Binder mutations at the surface of an Azospirillaceae nucleotidyltransferase domain

The target is a nucleotidyltransferase domain-containing protein from Azospirillaceae.

Target sequence: MSWAPDHLPPVTVAARARRREAVVASLREALAHRRPAGVREVVLFGSWARGTFDGRSDIDLLVVTDDDGIAFDVRGLPDAERIDAVVIPAARLAGFLANGHTFYRTAVADGVRIYPSAPHLRGPV

Starting minibinder sequence: MPERFEREIRDSGLTPENKRRLADFLPFEFKQLIEFTGMPPEEVERIYLEWARREIARLRAAQ

Modelled complex:
């Protein structure tokens, strides 16, 4: 069980905000170049999306695929060693959301879309 | 973890649980701030020592 303090040094707060913006931009660029086959959307969620991460936090990605059995390879992506990717077909995600699944609802609600990089009206259902 | 962090925690008068909390937290924060900013490690050490002293005082008051 991880404890965290209520207040941090101001330089830490500023450095985290700047790094979050840089990581989002770097991941958007890398995925726009890679155009991973069968991947419909990639959404940053969790503490990195909210800006509440600390030195122990993984970069959480929700990877929405066209079909079952599509893999997502984090190797070669910026900060790959701290990426935690949750891969799910769009139809299965839609089912979880329709049933009120807490994890997936929270991930979508917090979500920052990083692929495709063009503006999108909504993430996956 | 810099030895000065270990000394501050050891000599803090905190409960074993609060000592573990700081010991688990500080090494990651130290490394991350260096990584994110490129600041000299000794400057980051000073920042987190000052912060740790204040946090120790707060935790002691709450014990």
């Amino acid at each position: 069980m991880s404890w965290a303090p209520d207040h941090l040094p101001p330089v830490t707060v500023a450095a985290r905000a700047r790094r979050r913006e840089a990581v989002v931009a770097s991941l958007r660029e890398a995925l726009a170049h890679r155009r991973p086959a069968g991947v419909r959307e990639v959404v940053l969620f969790g503490s990195w999306a909210r800006g509440t991460f600390d030195g122990r936090s993984d970069i959480d990605l929700l990877v929405v695929t066209d079909d079952d059995g599509i893999a997502f390879d984090v190797r070669g992506l910026p900060d790959a060693e701290r990426i935690d990717a949750v891969v799910i077909p769009a139809a299965r995600l839609a089912g979880f959301l329709a049933n009120g699944h807490t994890f997936y609802r929270t991930a979508v609600a917090d979500g920052v879309r990083i692929y495709p990089s063009a503006p999108h009206l909504r993430g996956p259902v | 973890m810099p030895e000065r962090f270990e000394r501050e925690i050891r000599d803090s008068g905190l409960t074993p649980e609060n000592k573990r909390r700081l010991a688990d937290f500080l090494p990651f924060e130290f490394k991350q701030l260096i990584e994110f900013t490129g600041m000299p490690p000794e400057e980051v050490e000073r920042i987190y020592l000052e912060w740790a002293r204040r946090e120790i005082a707060r935790l002691r008051a709450a014990q």

All structures and binding effects described here are computed predictions, not measurements.

The variant p.Leu33Tyr is predicted to weaken binding greatly relative to the starting design. Leu33, in the binder's second helix, rests against Val11 of the target. With tyrosine there, the binder cannot be placed reliably, so there are no new contacts to read. A plausible inference is that this spot suits a compact aliphatic side chain and has no room for a long ring with a polar tip.

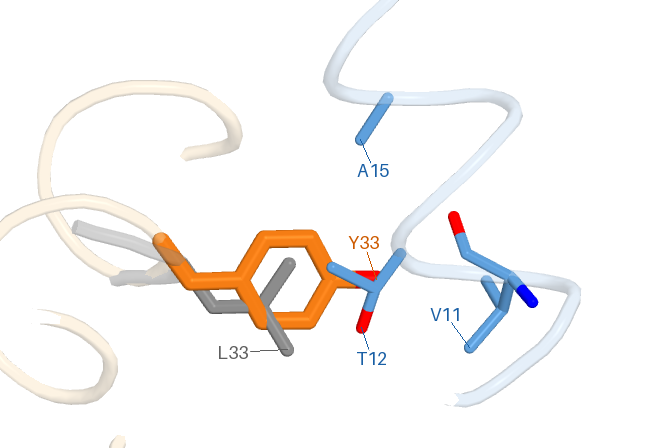
The p.Leu33Tyr site beside target Val11, Thr12 and Ala15, with the old side chain in gray, the new one in orange and target residues in blue. These views use one predicted model apiece and draw its polar contacts as dashes; the discussion ignores those that don't recur across predictions.

Next, p.Arg21Lys + p.Phe28Met + p.Gln32Asp is computed to be strongly unfavorable. All three sit in the second helix. Lys21 keeps the arginine's contact with target Trp3, while Met28 leaves target Gly55 and Arg56 for Met1 and Asp54. Gln32 hydrogen bonds to target Arg16 and the Asp54 backbone, whereas the shorter Asp32 bonds only to the Gly55 backbone. The binder's Glu29 loses its own bond to that backbone, and its Glu35 loses a salt bridge to target Arg19. Disruption of this polar network may be the cost, though no one mutation can be blamed.

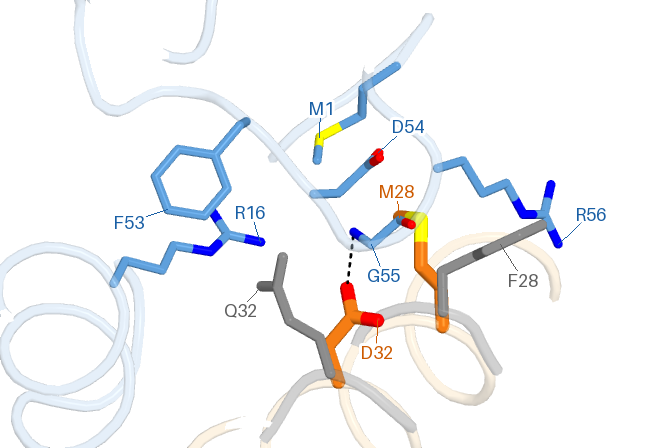
The p.Gln32Asp and p.Phe28Met sites with target Met1, Arg16 and Phe53 through Arg56.

A large loss of binding is predicted for p.Leu33Glu + p.Met39Gln + p.Glu55Gln, which yields no dependable complex. In the starting design, binder Met39 grazes target Val11 from a loop, and Glu55 in the third helix only brushes target Trp3 and Pro5. Replacing both Leu33 and Met39 with polar residues probably deprives Val11 of hydrophobic company, but the effects are not separated.

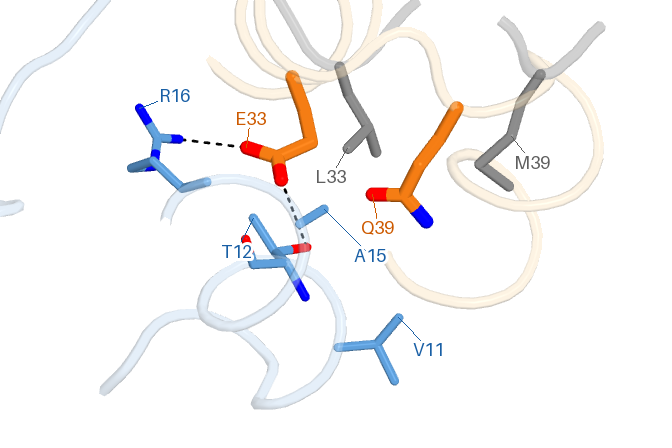
The p.Leu33Glu and p.Met39Gln sites near target Val11, Thr12, Ala15 and Arg16.

The combination p.Leu22Ile + p.Tyr48His + p.Glu55Val is predicted to weaken binding sharply. In the third helix, His48 reproduces the tyrosine's contact with target Pro9 and its hydrogen bond to Thr12, and Val55 remains marginal. In the second, Ile22 loses the leucine's hold on target Trp3. The whole binder shifts: its Asp24 gains a salt bridge to target Arg56, but Phe28 leaves target Gly55 and Arg56, and Glu29 loses its salt bridge to target Arg16. Keeping the local contacts at one site evidently does not guarantee the overall fit.

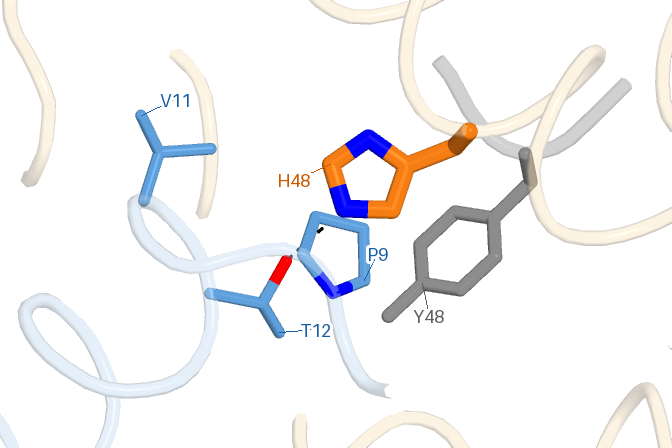
The p.Tyr48His site with target Pro9, Val11 and Thr12.

For p.Leu33Tyr + p.Phe36Trp + p.Arg58Gln, the computed effect is heavily unfavorable, and the binder's placement is uncertain. Its Phe36 normally lies among target Ala15, Arg16, Arg19 and Phe53, while its Arg58 has no persistent partner in the starting design. Since p.Leu33Tyr alone has a similar effect, this variant says little about the other two mutations.

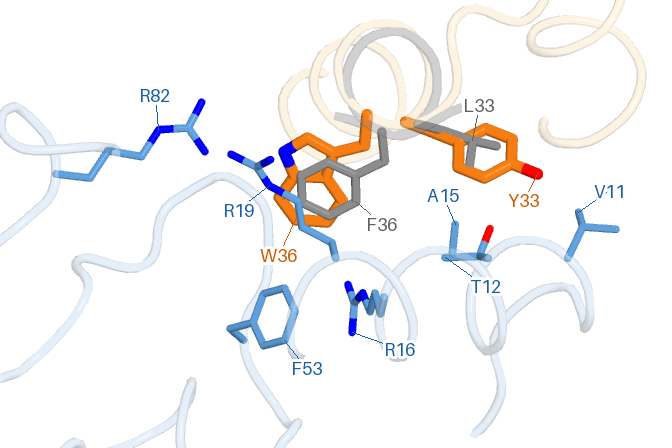
The p.Phe36Trp and p.Leu33Tyr sites among target Val11, Thr12, Ala15, Arg16, Arg19, Phe53 and Arg82.

With p.Thr15Pro + p.Phe25Tyr + p.Phe28Ala, binding is predicted to strengthen. Binder position 15 lies in a loop and stays clear of the target. In the second helix, Tyr25 keeps the phenylalanine's contacts with target Trp3 and Pro5 and trades Leu8 for Asp54 and Arg56, polar neighbors that may suit its hydroxyl. The binder's Trp51 also lets go of Leu8. Ala28 still meets target Gly55 and Arg56, so a large ring is not needed for that contact. The credit cannot be divided, and all three mutations are carried forward as the running best.

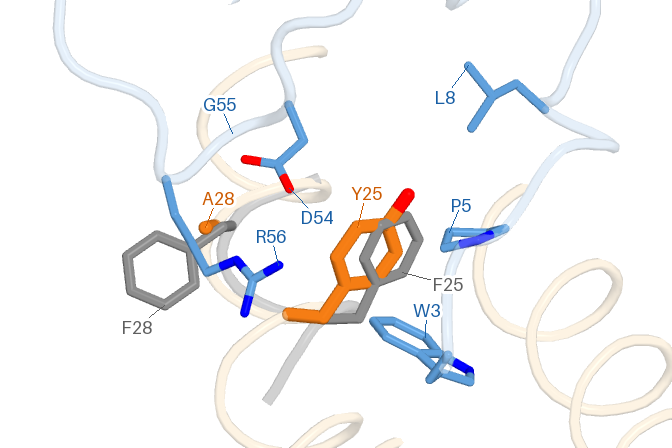
The p.Phe25Tyr and p.Phe28Ala sites with target Trp3, Pro5, Leu8, Asp54, Gly55 and Arg56.

On that background, p.Glu55Tyr is computed to be favorable. The glutamate, which in the running best hydrogen bonds to target Trp3, gives way to a ring lying against both Trp3 and Pro5. Nearby, binder Trp51 and Arg58 gain hydrogen bonds to the backbone of target Asp6. Aromatic faces pair well with tryptophan and proline, and the ring may help settle the target's N-terminal loop along the third helix. Tyr55 joins the running best.

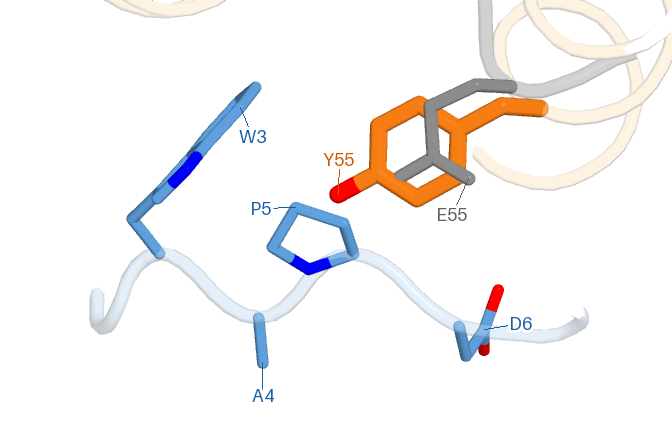
The p.Glu55Tyr site beside target Trp3, Ala4, Pro5 and Asp6.

The variant p.Tyr25Trp + p.Ile47Leu + p.Tyr55Asn is predicted to weaken binding substantially against this running best. Binder Trp25 touches target Pro5 and Leu8 and hydrogen bonds to Asp54, but gives up Trp3. Leu47 meets target Pro9 just as isoleucine does, and Asn55 only skims target Trp3 and Asp6. The binder's Arg58 also loses its bond to the Asp6 backbone. Withdrawing both tyrosines from Trp3 is a likely cost, which a new contact from binder Leu59 apparently does not repay.

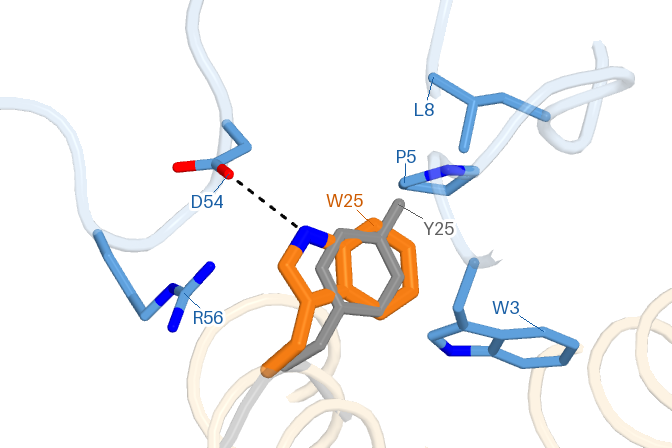
The p.Tyr25Trp site with target Trp3, Pro5, Leu8, Asp54 and Arg56.

The single mutation p.Arg58His is computed to be unfavorable. In the running best, Arg58 extends from the third helix to form a salt bridge and a backbone hydrogen bond with target Asp6, and it leans on target His7. Histidine, shorter and mostly uncharged, keeps no lasting contact, which suggests that reach and positive charge matter here.

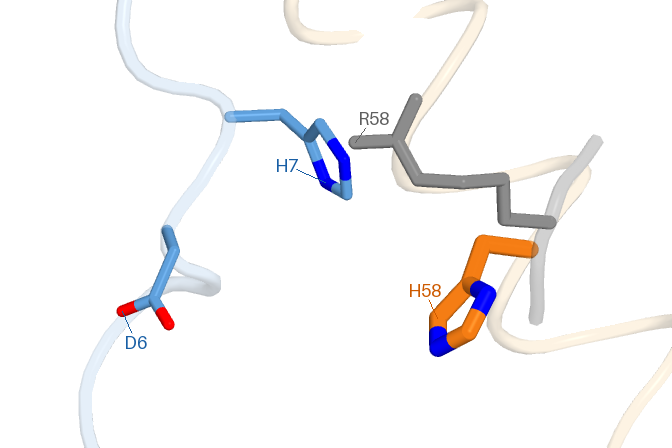
The p.Arg58His site near target Asp6 and His7.

Binding is predicted to weaken markedly with p.Phe36Gln. The binder's phenyl ring fills a site lined by target Ala15, Arg16, Arg19, Trp48 and Phe53, and glutamine retains only Ala15 and Arg19. Neighbors suffer too: binder Gln32 loses its hydrogen bond to Arg16, and Glu35 its salt bridge to Arg19. The ring thus appears both to bury nonpolar surface and to hold the target's arginines where polar partners can reach them.

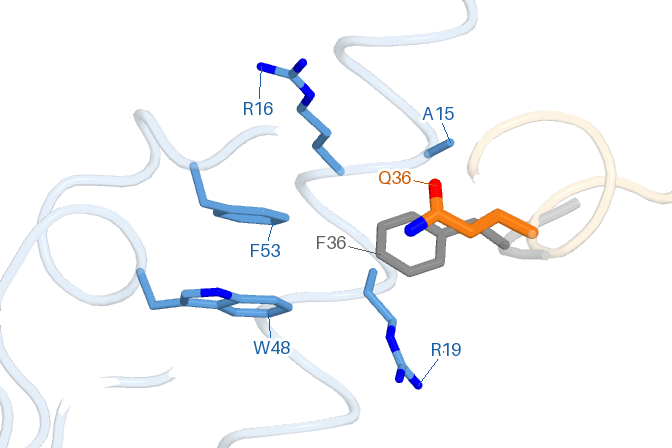
The p.Phe36Gln site among target Ala15, Arg16, Arg19, Trp48 and Phe53.

For p.Met39Ala, the computed effect is strongly unfavorable, and no trustworthy binding mode emerges. The methionine's faint contact with target Val11 does not explain so large a change. It may instead support the binder's own fold around the loop between the second and third helices.

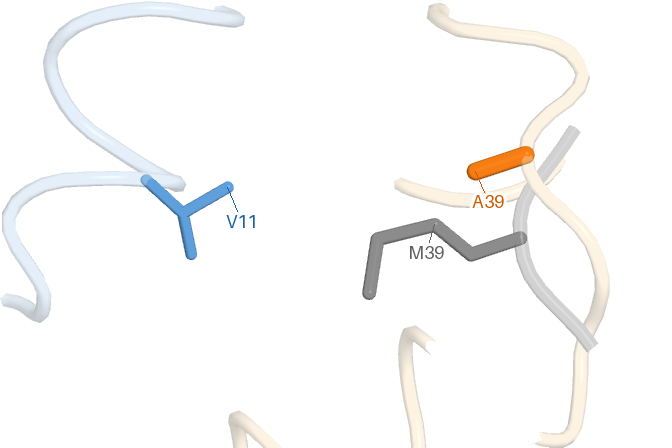
The p.Met39Ala site near target Val11.

The variant p.Glu35Asp + p.Phe36Leu + p.Tyr55Arg is predicted to weaken binding considerably. Binder Glu35 forms salt bridges with target Arg19 and Arg82, despite the like charges of Asp79 and Glu81 nearby, and the shorter aspartate engages none of them. Leu36 keeps only target Ala15 and Arg19. Arg55 stays against target Trp3 and adds bonds to the Trp3 and Ala4 backbone and a salt bridge to Asp6, but it leaves Pro5, and binder Arg58 loses its bond to the Asp6 backbone. The new polar contacts seem unable to cover the combined losses.

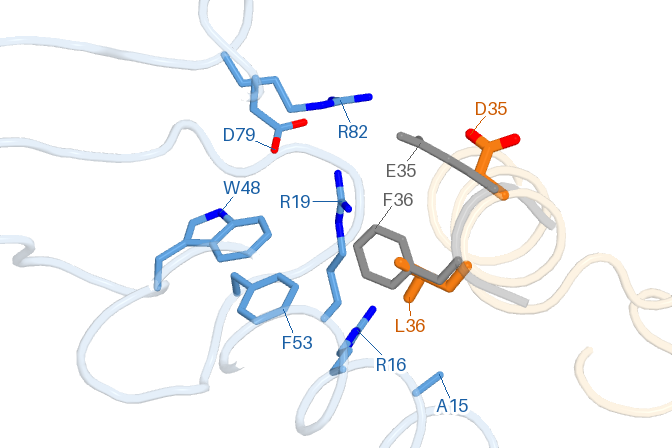
The p.Phe36Leu and p.Glu35Asp sites with target Ala15, Arg16, Arg19, Trp48, Phe53, Asp79 and Arg82.

Taken alone, p.Arg58Ile is predicted to weaken binding. Like histidine, isoleucine gives up the arginine's interactions with target Asp6 and His7 and finds no replacement. Two quite different side chains with the same result support the inference that this position benefits from a long, cationic hydrogen-bond donor.

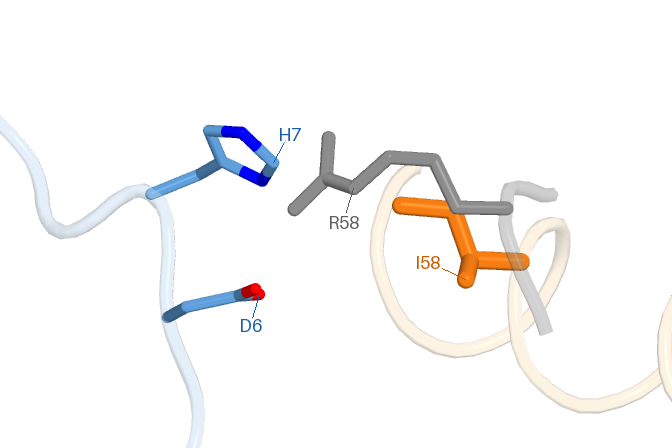
The p.Arg58Ile site near target Asp6 and His7.

The mutation p.Arg21Tyr is predicted to leave binding essentially unchanged. Tyr21 keeps the arginine's contact with target Trp3, adds Pro5 and Arg56, and hydrogen bonds to the latter. Binder Tyr55 and Leu59 also gain interactions with Trp3, but Leu22 and Tyr25 lose theirs. This looks like a redistribution of contacts around the same tryptophan, and the running best keeps Arg21.

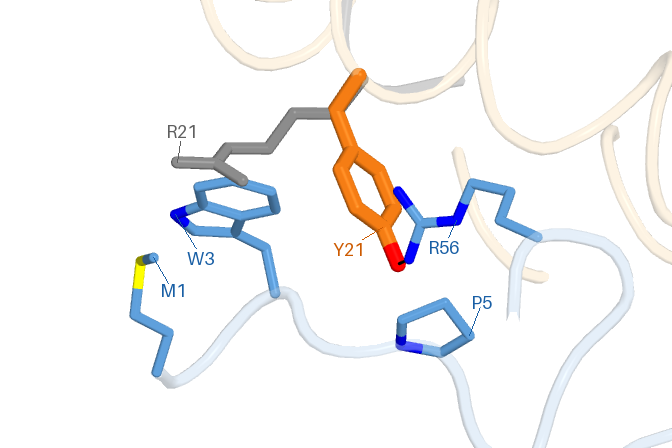
The p.Arg21Tyr site with target Met1, Trp3, Pro5 and Arg56.

The combination p.Glu35Trp + p.Phe36Leu + p.Tyr55Lys is computed to be very unfavorable. Binder Trp35 spreads over target Arg19, Trp48, Asp79 and Arg82 but cannot make the glutamate's salt bridges. Leu36 touches target Ala15, Arg16 and Arg19 while missing Trp48 and Phe53. Lys55 keeps target Trp3, bonds to the Ala4 backbone and pairs with Asp6, yet abandons Pro5. No mutation is isolated, although both Leu36 variants share with Gln36 the loss of the target's aromatic pair.

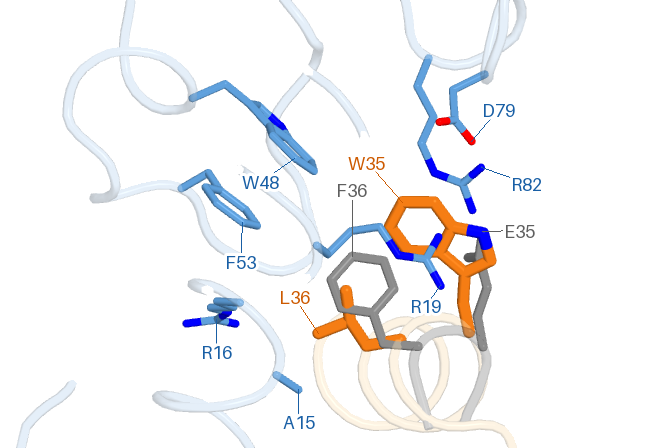
The p.Phe36Leu and p.Glu35Trp sites with target Ala15, Arg16, Arg19, Trp48, Phe53, Asp79 and Arg82.

A steep drop in binding is predicted for p.Tyr48Asp, whose position on the target is left unresolved. Binder Tyr48 lays its ring against target Pro9 and hydrogen bonds to Thr12. Aspartate probably lacks the surface and length for this, and would put a charge beside the proline. The earlier His48 variant keeps both contacts and is also computed to be unfavorable, but its other mutations cloud the comparison.

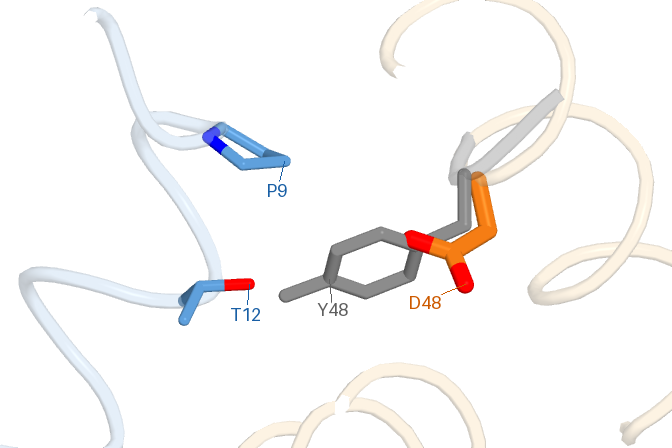
The p.Tyr48Asp site near target Pro9 and Thr12, with the variant superimposed on the earlier design's pose.

The variant p.Arg21Pro + p.Leu22Glu + p.Met39Leu is predicted to weaken binding severely and gives no reliable arrangement of the two chains. Binder Arg21 and Leu22 both adjoin target Trp3. Proline may distort the second helix, and glutamate replaces a hydrophobic contact with a charge. Whether leucine could stand in for Met39 near target Val11 remains open.

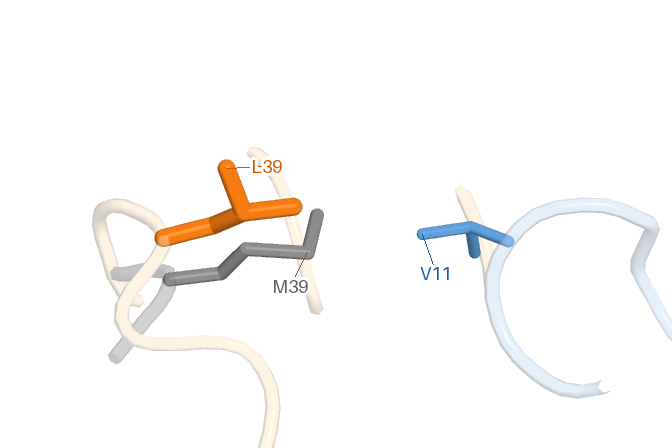
The p.Met39Leu site near target Val11, with the variant superimposed on the earlier design's pose.

The best design overall carries p.Thr15Pro + p.Phe25Tyr + p.Phe28Ala + p.Glu55Tyr. It is predicted to bind much more strongly than the starting design, with a confidently modelled interface.

Final minibinder sequence: MPERFEREIRDSGLPPENKRRLADYLPAEFKQLIEFTGMPPEEVERIYLEWARRYIARLRAAQ

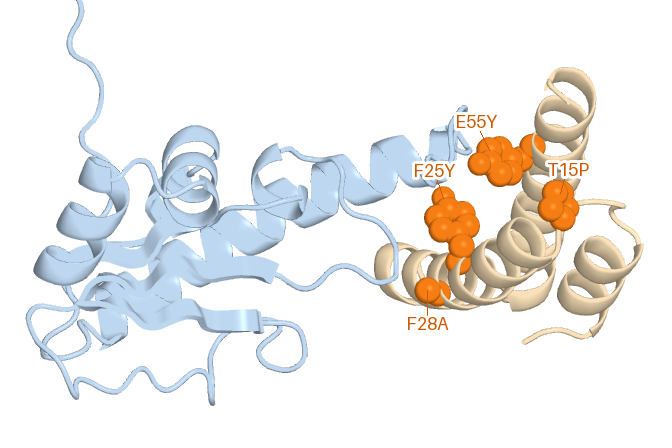
The whole final complex, with the target in pale blue, the binder in pale orange and side chains that differ from the start as orange spheres.

Against this target, the predictions favor a binder that covers the N-terminal loop with aromatic rings. Binder Tyr25 and Tyr55 meet target Trp3 and Pro5, Trp51 lies along Pro5 and Pro9, and Tyr48 joins Pro9 to Thr12. Of these, only Tyr55 is shown to be a predicted gain on its own, and Trp51 is never varied. Binder Arg58 supplies a long positive side chain for target Asp6, while position 21 accepts arginine or tyrosine beside Trp3.

Along the rest of the site, the predictions favor phenylalanine at binder position 36 to reach target Trp48 and Phe53, leucine at 33 against Val11, and methionine at 39. They also favor keeping the binder's Glu29, Gln32 and Glu35 as partners for target Arg16, Arg19 and Arg82, while alanine suffices at 28. The changes they argue against most clearly are a bulky ring at 33, a polar residue at 36, truncation at 39, an acid at 48 and shorter, uncharged residues at 58. Shortening the polar side chains at 32 or 35 also looks risky, though that evidence comes only from combined mutations.